Substitutions in a minibinder against 4-carboxymuconolactone decarboxylase

The target, 4-carboxymuconolactone decarboxylase from Actinomycetes: MEDPLSPHLTSPWRTPMSSQAEGPTDGGAVPRSPREPYEEGLKVRREVLGDAHVDRALAGTTGFTADFQDLITRYAWGEIWTRPGLDRRTRSCITLTALVARGHLEELAMHVRAARRNGLTADEIKEVLLQTAVYCGVPAANSAFAVAQRVLAEDGDI

The starting binder, 90 residues long: SDFDDFEDEDLALMFRIMRRGFRSEAREALREGASKEEILETAREALEQIREYYAEIPGFFGGFDADEIIERLYELFKRELEEILRERRR

This is the structural model for those sequences.
Amino acid sequence: MEDPLSPHLTSPWRTPMSSQAEGPTDGGAVPRSPREPYEEGLKVRREVLGDAHVDRALAGTTGFTADFQDLITRYAWGEIWTRPGLDRRTRSCITLTALVARGHLEELAMHVRAARRNGLTADEIKEVLLQTAVYCGVPAANSAFAVAQRVLAEDGDI
Amino acid sequence: SDFDDFEDEDLALMFRIMRRGFRSEAREALREGASKEEILETAREALEQIREYYAEIPGFFGGFDADEIIERLYELFKRELEEILRERRR
């Protein structure tokens, strides 16, 4: 395998990047390239975070950061966010909850906007944060509410 | 080692990839006549891009602050550049 991210036992990086070359095409079918996880990841990243954000992030990429940008796009976005087992609304609920639990309040703002893009209403985001008060603690949830209220108000959602 | 200084195996892959990219860019810049100082300044500016990735997926960075990640990567890059320059001594 040419994939520098060989499978190992302890890391989510262990999903091999495999060639998806197919035999001769049957007409109309487009063969998948070795870069397909990147392309799918970038598509999902744009759908979740918005084209304006992704355009800025890509424009800031240099030779120093290009390989890391590629890894993030392939792995986080291309391998996880693309999976069919949970819809994007559910994945946003999980993401918001994890950010509250780990205290990533600055980053929560972006993901409140992403949740709106993924179809959660302001009321549904409120319900997620109420759930975190039970399992992450009231102080953490109060801080998360302050962030979410500011973002939703800024965007005209409340 | 670079990874021992950071003390978290979860970040070892990220640091290895960033180290590889930095070494490649630094060698090219040196061939084009850039000074050590110019390379490090360009690298520090480029490392601000980490904040965008941190904002998107902060858990990817093992719960460390974005500032700490950037500073540790910059110190790694400084050490790597010194090694490259030692390798090039005549």

The site is mostly helical. On the target, a loop from Thr61 to Thr65 leads into a helix bearing Asp67, Phe68, Leu71, Ile72 and Tyr75, while Arg45, His53, Trp77, Glu107, Met110 and His111 lie further along the interface. The binder covers this surface with its first two helices and the loop that follows them. All structures here are computed, and every change in binding reflects how a model rates the interface, with nothing measured. Each design is made from, and compared with, the best so far, called the baseline.

Design 1. With p.Glu9Pro, predicted binding is essentially unchanged. Neither residue makes a steady contact from this spot in the binder's first helix, which seems to tolerate even proline. The starting sequence remains the baseline.

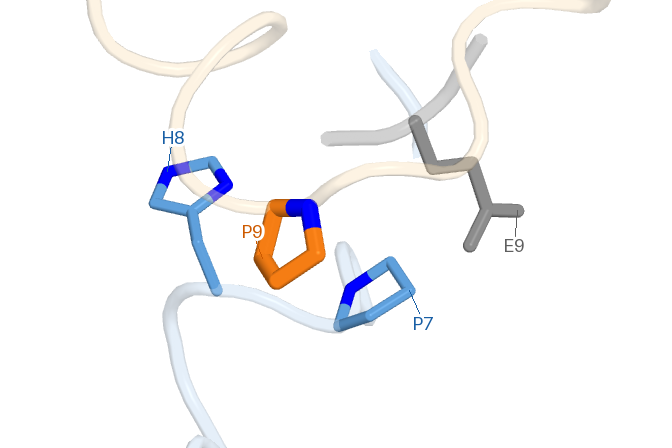
The p.Glu9Pro site near target Pro7 and His8, with the old binder laid onto the new pose; close-ups show old side chains in gray, new ones in orange and target residues in blue. Here and below, any dashes link polar atoms that lie close in one sampled model; only those that persist from model to model count as bonds in the text.

Design 2. Combining p.Gln49Asn and p.Ile57Tyr makes predicted binding much weaker. Binder Gln49, in the second helix, hydrogen-bonds to the backbone of target Ala57, while the binder's loop residue Ile57 rests on target Ala76 and Trp77. The variant cannot be placed reliably. A shortened amide or an oversized ring could be responsible, and neither is kept.

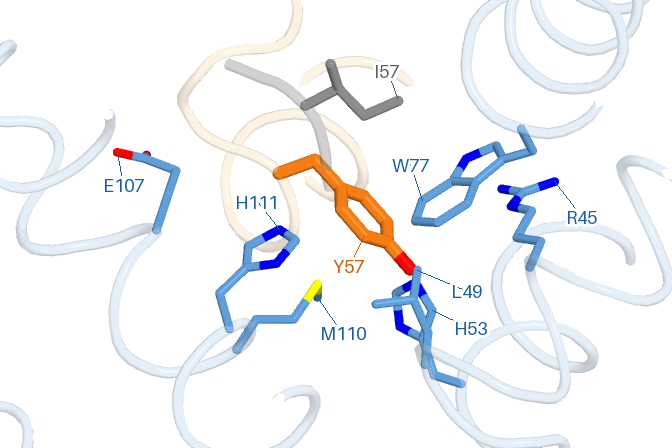
The p.Ile57Tyr variant laid onto the baseline pose, near target His53, Trp77 and Met110.

Design 3. The pair p.Ile17Ser and p.Ala55Ile comes out behind in the prediction. In the baseline, binder Ile17 lies against target Asp67 and Leu71, and binder Ala55 against target Met110. Serine gives up nonpolar surface and isoleucine adds branched bulk, but the resulting pose is too uncertain to say which matters.

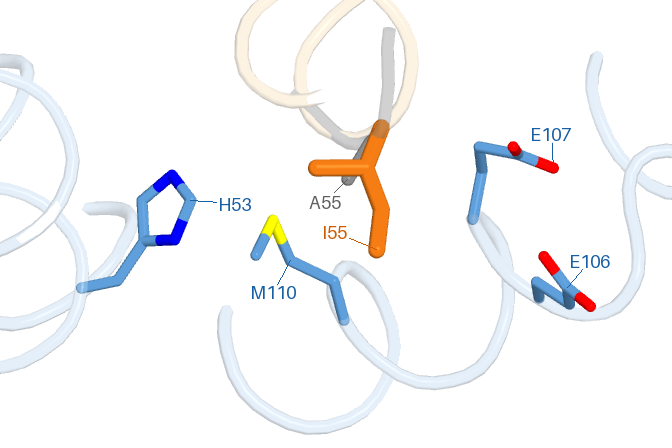
The p.Ala55Ile substitution beside target Glu107 and Met110.

Design 4. Predicted affinity decreases with p.Tyr54Arg. The binder's tyrosine packs against target Glu107, and arginine replaces that contact with a salt bridge. Binder Gln49 also gains hydrogen bonds to target Thr61 and Thr65, while binder Ile50 loses touch with target Phe68. The new polar contacts apparently do not repay the lost packing, perhaps because they compete with water.

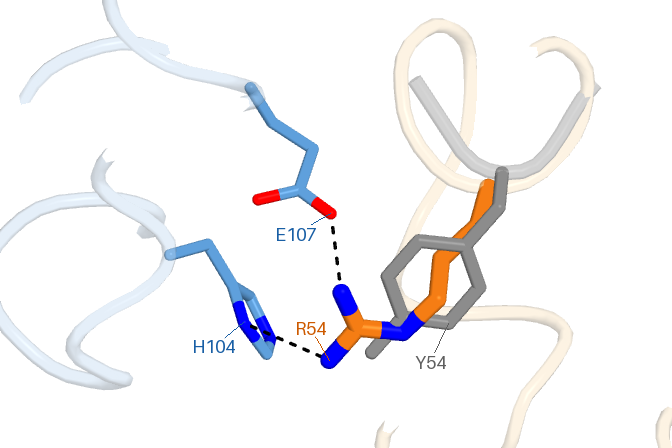
The p.Tyr54Arg substitution with target His104 and Glu107.

Design 5. Together, p.Leu13Lys and p.Ala55Leu are computed to be unfavorable. The first puts a charge where the binder's first helix touches target Leu5; the second enlarges the binder side chain facing target Met110. No dependable pose emerges, and this design alone cannot separate the two.

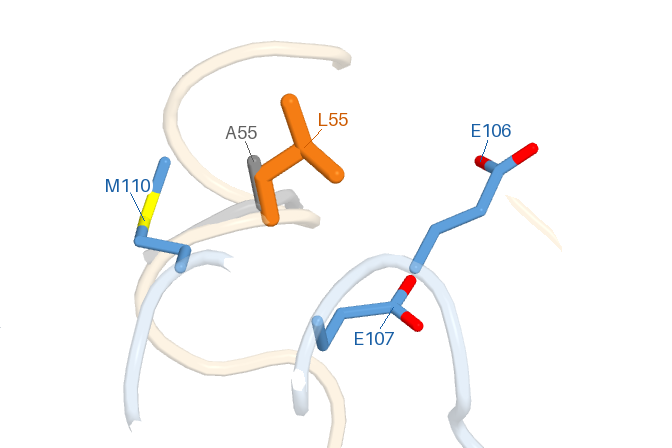
The p.Ala55Leu substitution near target Glu106, Glu107 and Met110.

Design 6. With p.Glu25Asp and p.Gln49Asp, predicted binding is sharply reduced. Binder Glu25 normally lies on target Gly63 and Phe64, and aspartate has less reach. At binder position 49, a carboxylate cannot donate a hydrogen bond to the target backbone as an amide can. Both explanations are tentative, since the model does not settle on a pose.

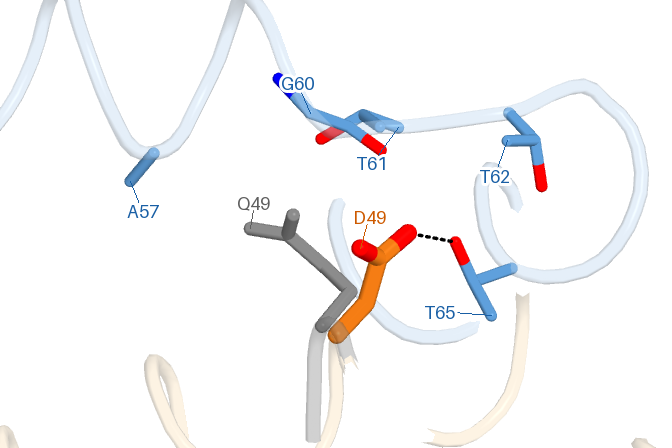
The p.Gln49Asp substitution near target Ala57, Gly60 and Thr65.

Design 7. Introducing p.Asp10Asn and p.Tyr54Val gives weaker predicted binding. Binder Asp10 has no steady partner, whereas valine removes the ring that covers target Glu107. That makes binder position 54 the likelier culprit, in line with design 4, although the variant's placement is uncertain.

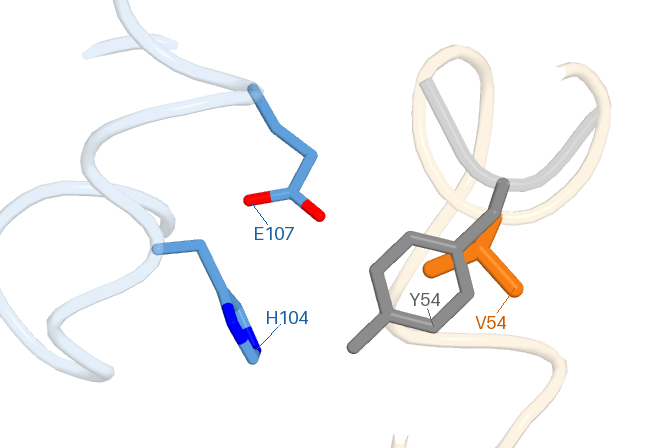
The p.Tyr54Val substitution with target His104 and Glu107.

Design 8. The combination of p.Glu56Met and p.Gly62Tyr falls far behind in the prediction. Binder Glu56, at the end of the second helix, forms a salt bridge with target Arg45 and hydrogen bonds with target His53 and Trp77, plus a backbone hydrogen bond with target His111. Methionine cannot supply those polar side-chain interactions. Tyrosine may also strain the binder's loop, where Gly62 only grazes target Arg102. There is no trustworthy pose to distinguish these effects.

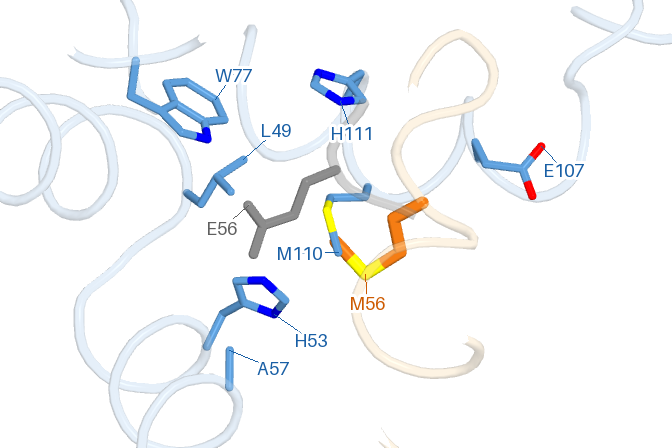
The p.Glu56Met variant laid onto the baseline pose, among target His53, Trp77 and His111.

Design 9. On its own, p.Leu13Lys leaves predicted binding about the same. The binder's contact with target Leu5 disappears without evident cost, which points to p.Ala55Leu as the main trouble in design 5. The baseline is still the starting sequence.

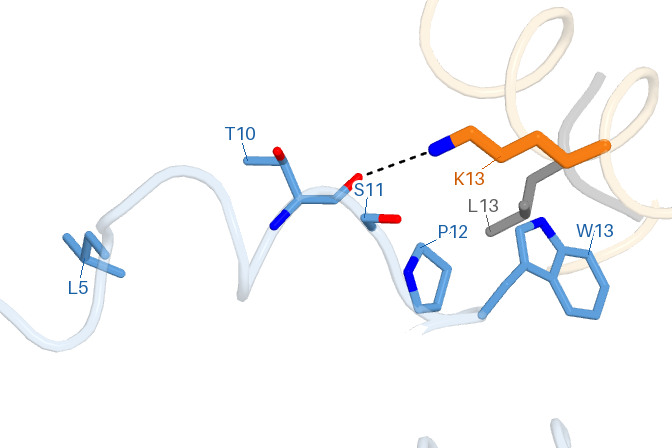
The p.Leu13Lys substitution near target Leu5, Pro12 and Trp13.

Design 10. With p.Thr42Met and p.Gln49Asn, predicted affinity increases greatly. Binder Met42 packs on target Phe64 as threonine did, but its longer, flexible side chain plausibly suits the ring better. Binder Asn49 keeps the bond to the backbone of target Ala57 and now hydrogen-bonds to target Thr65. Nearby, binder Glu52 gains a salt bridge with target Arg56. The credit cannot be divided, but Asn49 is evidently acceptable here, casting suspicion on p.Ile57Tyr in design 2. This becomes the baseline.

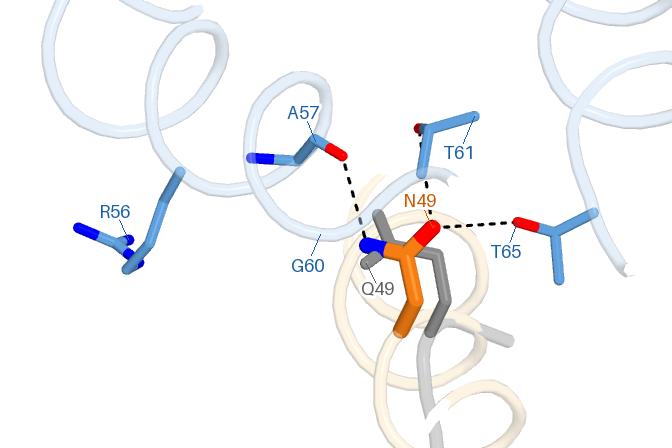
The p.Gln49Asn substitution among target Ala57, Gly60 and Thr65.

Design 11. Predicted binding is improved by p.Glu52Tyr. The binder gives up its salt bridge to target Arg56 and its hydrogen bond to target His53, and instead lays a ring against His53, Arg56 and Ala57 of the target. Hydrogen bonds from binder Asn49 and Tyr53 to target Thr65 and Thr61, respectively, also go. Broad aromatic packing seems worth more here than those polar contacts, and Tyr52 is carried forward.

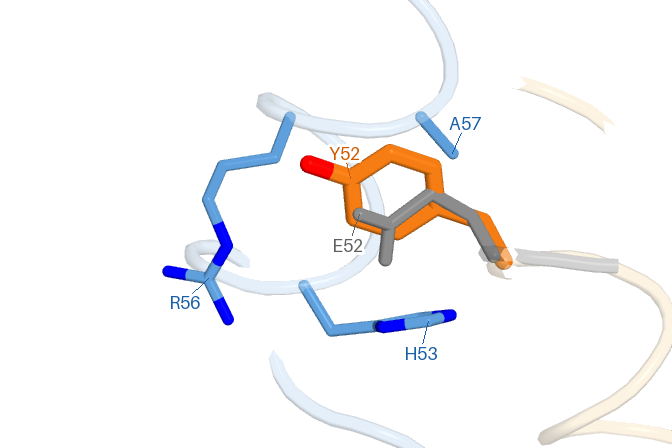
The p.Glu52Tyr substitution with target His53, Arg56 and Ala57.

Design 12. Adding p.Met18Phe and p.Glu25Gln reduces predicted binding. Both binder positions keep their target partners: Thr65 and Phe68 for position 18, Gly63 and Phe64 for position 25. Binder Tyr53 regains its hydrogen bond, but binder Leu13 and Ile50 lose contact with target Leu71 and Phe68, respectively. A rigid ring may disturb neighboring packing, though the lost charge could matter too. Neither is kept.

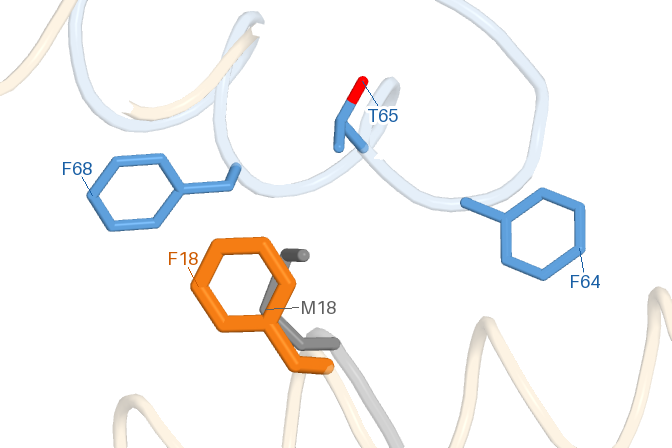
The p.Met18Phe substitution beside target Phe64, Thr65 and Phe68.

Design 13. The substitutions p.Met42Ser and p.Ala43Pro are computed to be strongly unfavorable. Both original binder residues press on target Phe64. Serine offers that ring little surface, and proline probably distorts the binder's second helix. Either could explain why no convincing complex is found.

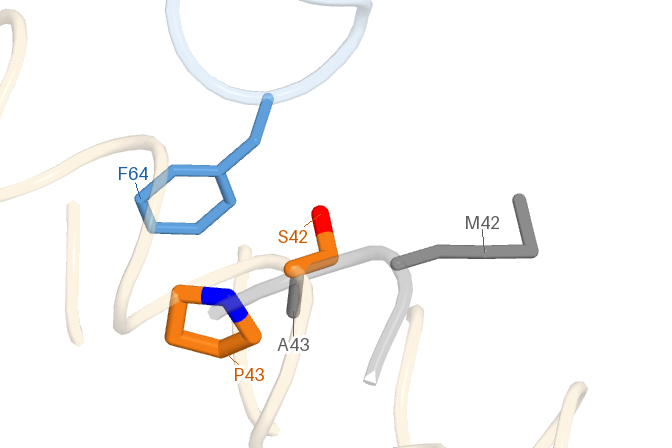
The p.Met42Ser and p.Ala43Pro substitutions next to target Phe64.

Design 14. With p.Glu56Asn alone, predicted binding is far weaker. Asparagine is polar but shorter and uncharged, so it cannot form the salt bridge to target Arg45 and may not reach target His53 and Trp77. The pose becomes unreliable. As with methionine in design 8, the inference is that this pocket needs glutamate's combination of charge and length.

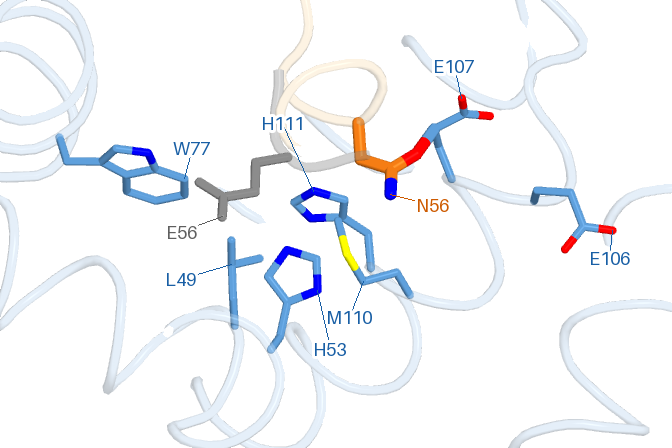
The p.Glu56Asn substitution among target His53, Trp77 and His111.

Design 15. The pair p.Asp10Asn and p.Ile17Val comes out ahead in the prediction. Binder Asn10 just brushes target Tyr75, while binder Val17 stays on target Asp67 and Phe68 but lets go of Leu71. These small contact changes do not explain the gain. They do fit the idea that valine at binder position 54 was the problem in design 7. Both substitutions join the baseline.

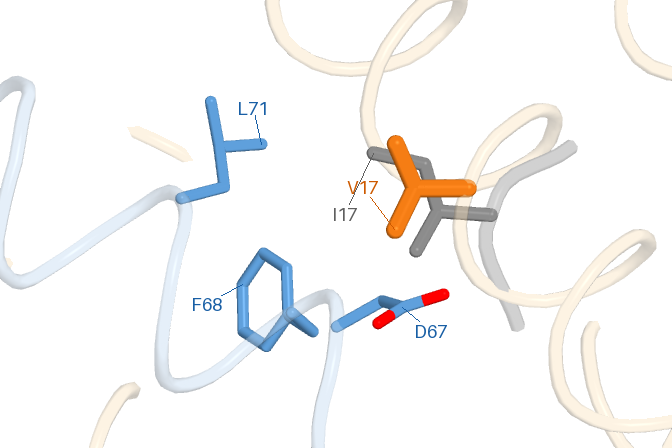
The p.Ile17Val substitution near target Asp67, Phe68 and Leu71.

Design 16. With p.Gly21Ala and p.Ser24Arg, predicted binding is stronger. Binder Ser24 has no steady partner, but arginine reaches a salt bridge with target Asp67 and a hydrogen bond to the backbone of target Gly63. Binder Ala21 makes only light contact there, though it may steady the first helix, and binder Ala46 gains packing on target Thr62. Unlike in design 4, the arginine displaces no existing contact. The two are untested separately, and both are carried forward.

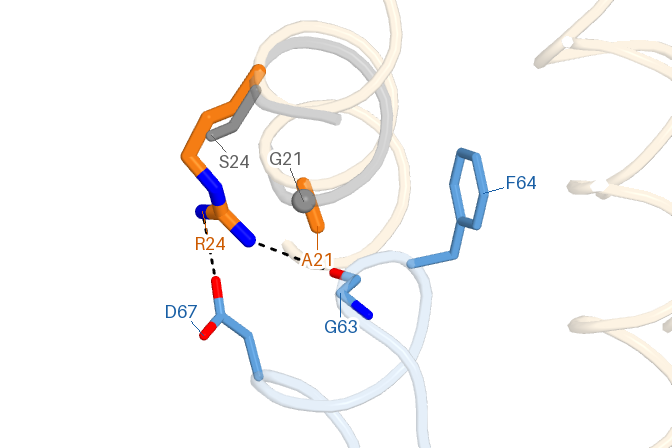
The p.Gly21Ala and p.Ser24Arg substitutions with target Gly63, Phe64 and Asp67.

Design 17. Predicted affinity decreases steeply with p.Asn10Phe and p.Ala55Lys. Binder Phe10 packs on target Tyr75 and binder Lys55 on target Met110, where the old residues made only glancing contact. The contacts therefore offer no clear explanation. Still, this design, like designs 3 and 5, enlarges binder position 55 and falls behind, suggesting limited room there.

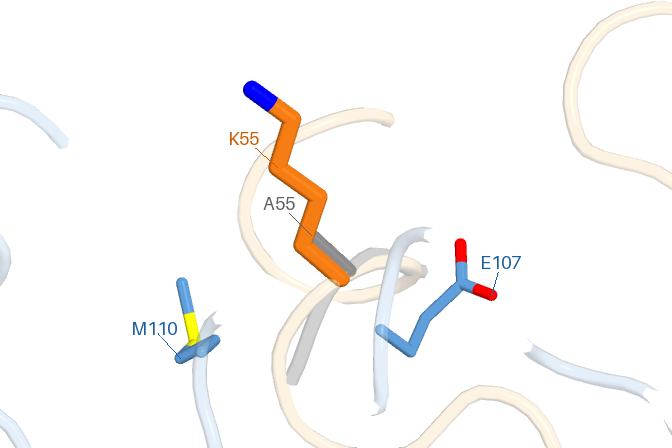
The p.Ala55Lys substitution near target Glu107 and Met110, with the old binder laid onto the new pose.

Design 18. Pairing p.Glu56Phe with p.Phe60Leu leaves predicted binding greatly reduced. The first removes the binder's carboxylate from its polar network. The second shrinks the binder loop residue that packs on target Phe68, Ile72 and Tyr75. The model cannot place the variant with confidence. Design 14 suggests that losing Glu56 could suffice, so the cost of Leu60 is unknown.

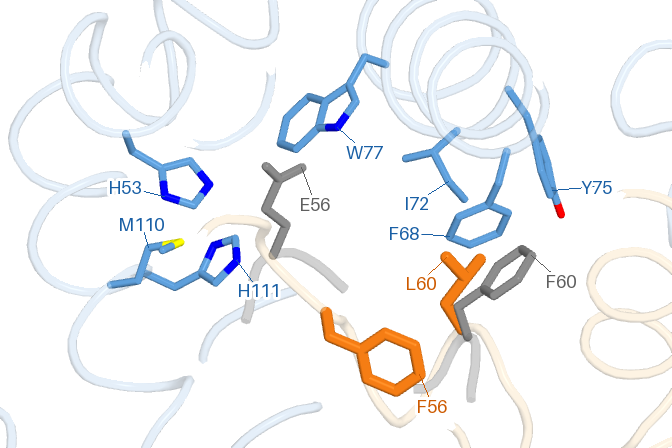
The p.Glu56Phe and p.Phe60Leu variant laid onto the baseline pose, near target His53, Phe68, Tyr75 and Trp77.

The best overall is design 16, which carries p.Asp10Asn, p.Ile17Val, p.Gly21Ala, p.Ser24Arg, p.Thr42Met, p.Gln49Asn and p.Glu52Tyr. Its predicted binding is much stronger than that of the starting binder, and its interface is modelled with confidence.

Its sequence: SDFDDFEDENLALMFRVMRRAFRREAREALREGASKEEILEMAREALENIRYYYAEIPGFFGGFDADEIIERLYELFKRELEEILRERRR

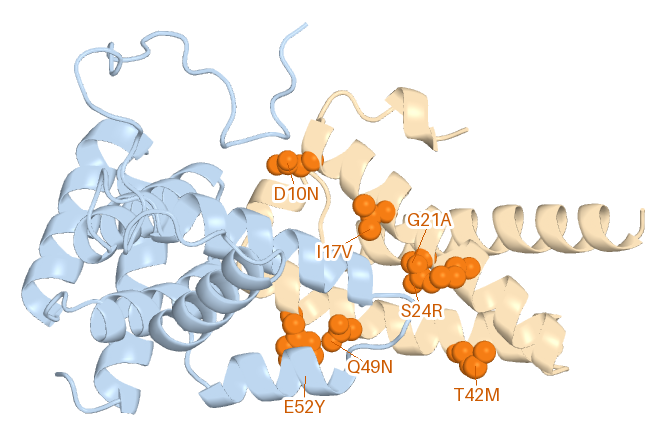
The final complex, with the target in pale blue, the binder in pale orange and side chains that differ from the start as orange spheres.

The predictions favor a binder that combines a polar anchor with well-fitted nonpolar packing. The anchor is binder Glu56, facing target Arg45, His53 and Trp77. Target Phe64 is covered by binder Phe22, Met42, Ala43 and Ala46, and target Phe68 by binder Met14, Met18, Ile50, Tyr53, Phe60 and Phe61, although most of these are not varied here. Tyrosine is preferred at binder position 52, over target His53 and Arg56, and at position 54, against target Glu107. The best design also has an amide at binder position 49 for the backbone of target Ala57, a small nonpolar valine at 17, and an arginine at 24 for target Asp67. Binder positions 9 and 13 appear tolerant.

The predictions argue against replacing binder Glu56 or trading the ring of binder Tyr54 for a salt bridge. Less certainly, because the evidence comes from paired substitutions, they disfavor enlarging binder Ala55 or Ile57, putting a ring at 18 or an acid at 49, and placing serine and proline in the helix that covers target Phe64.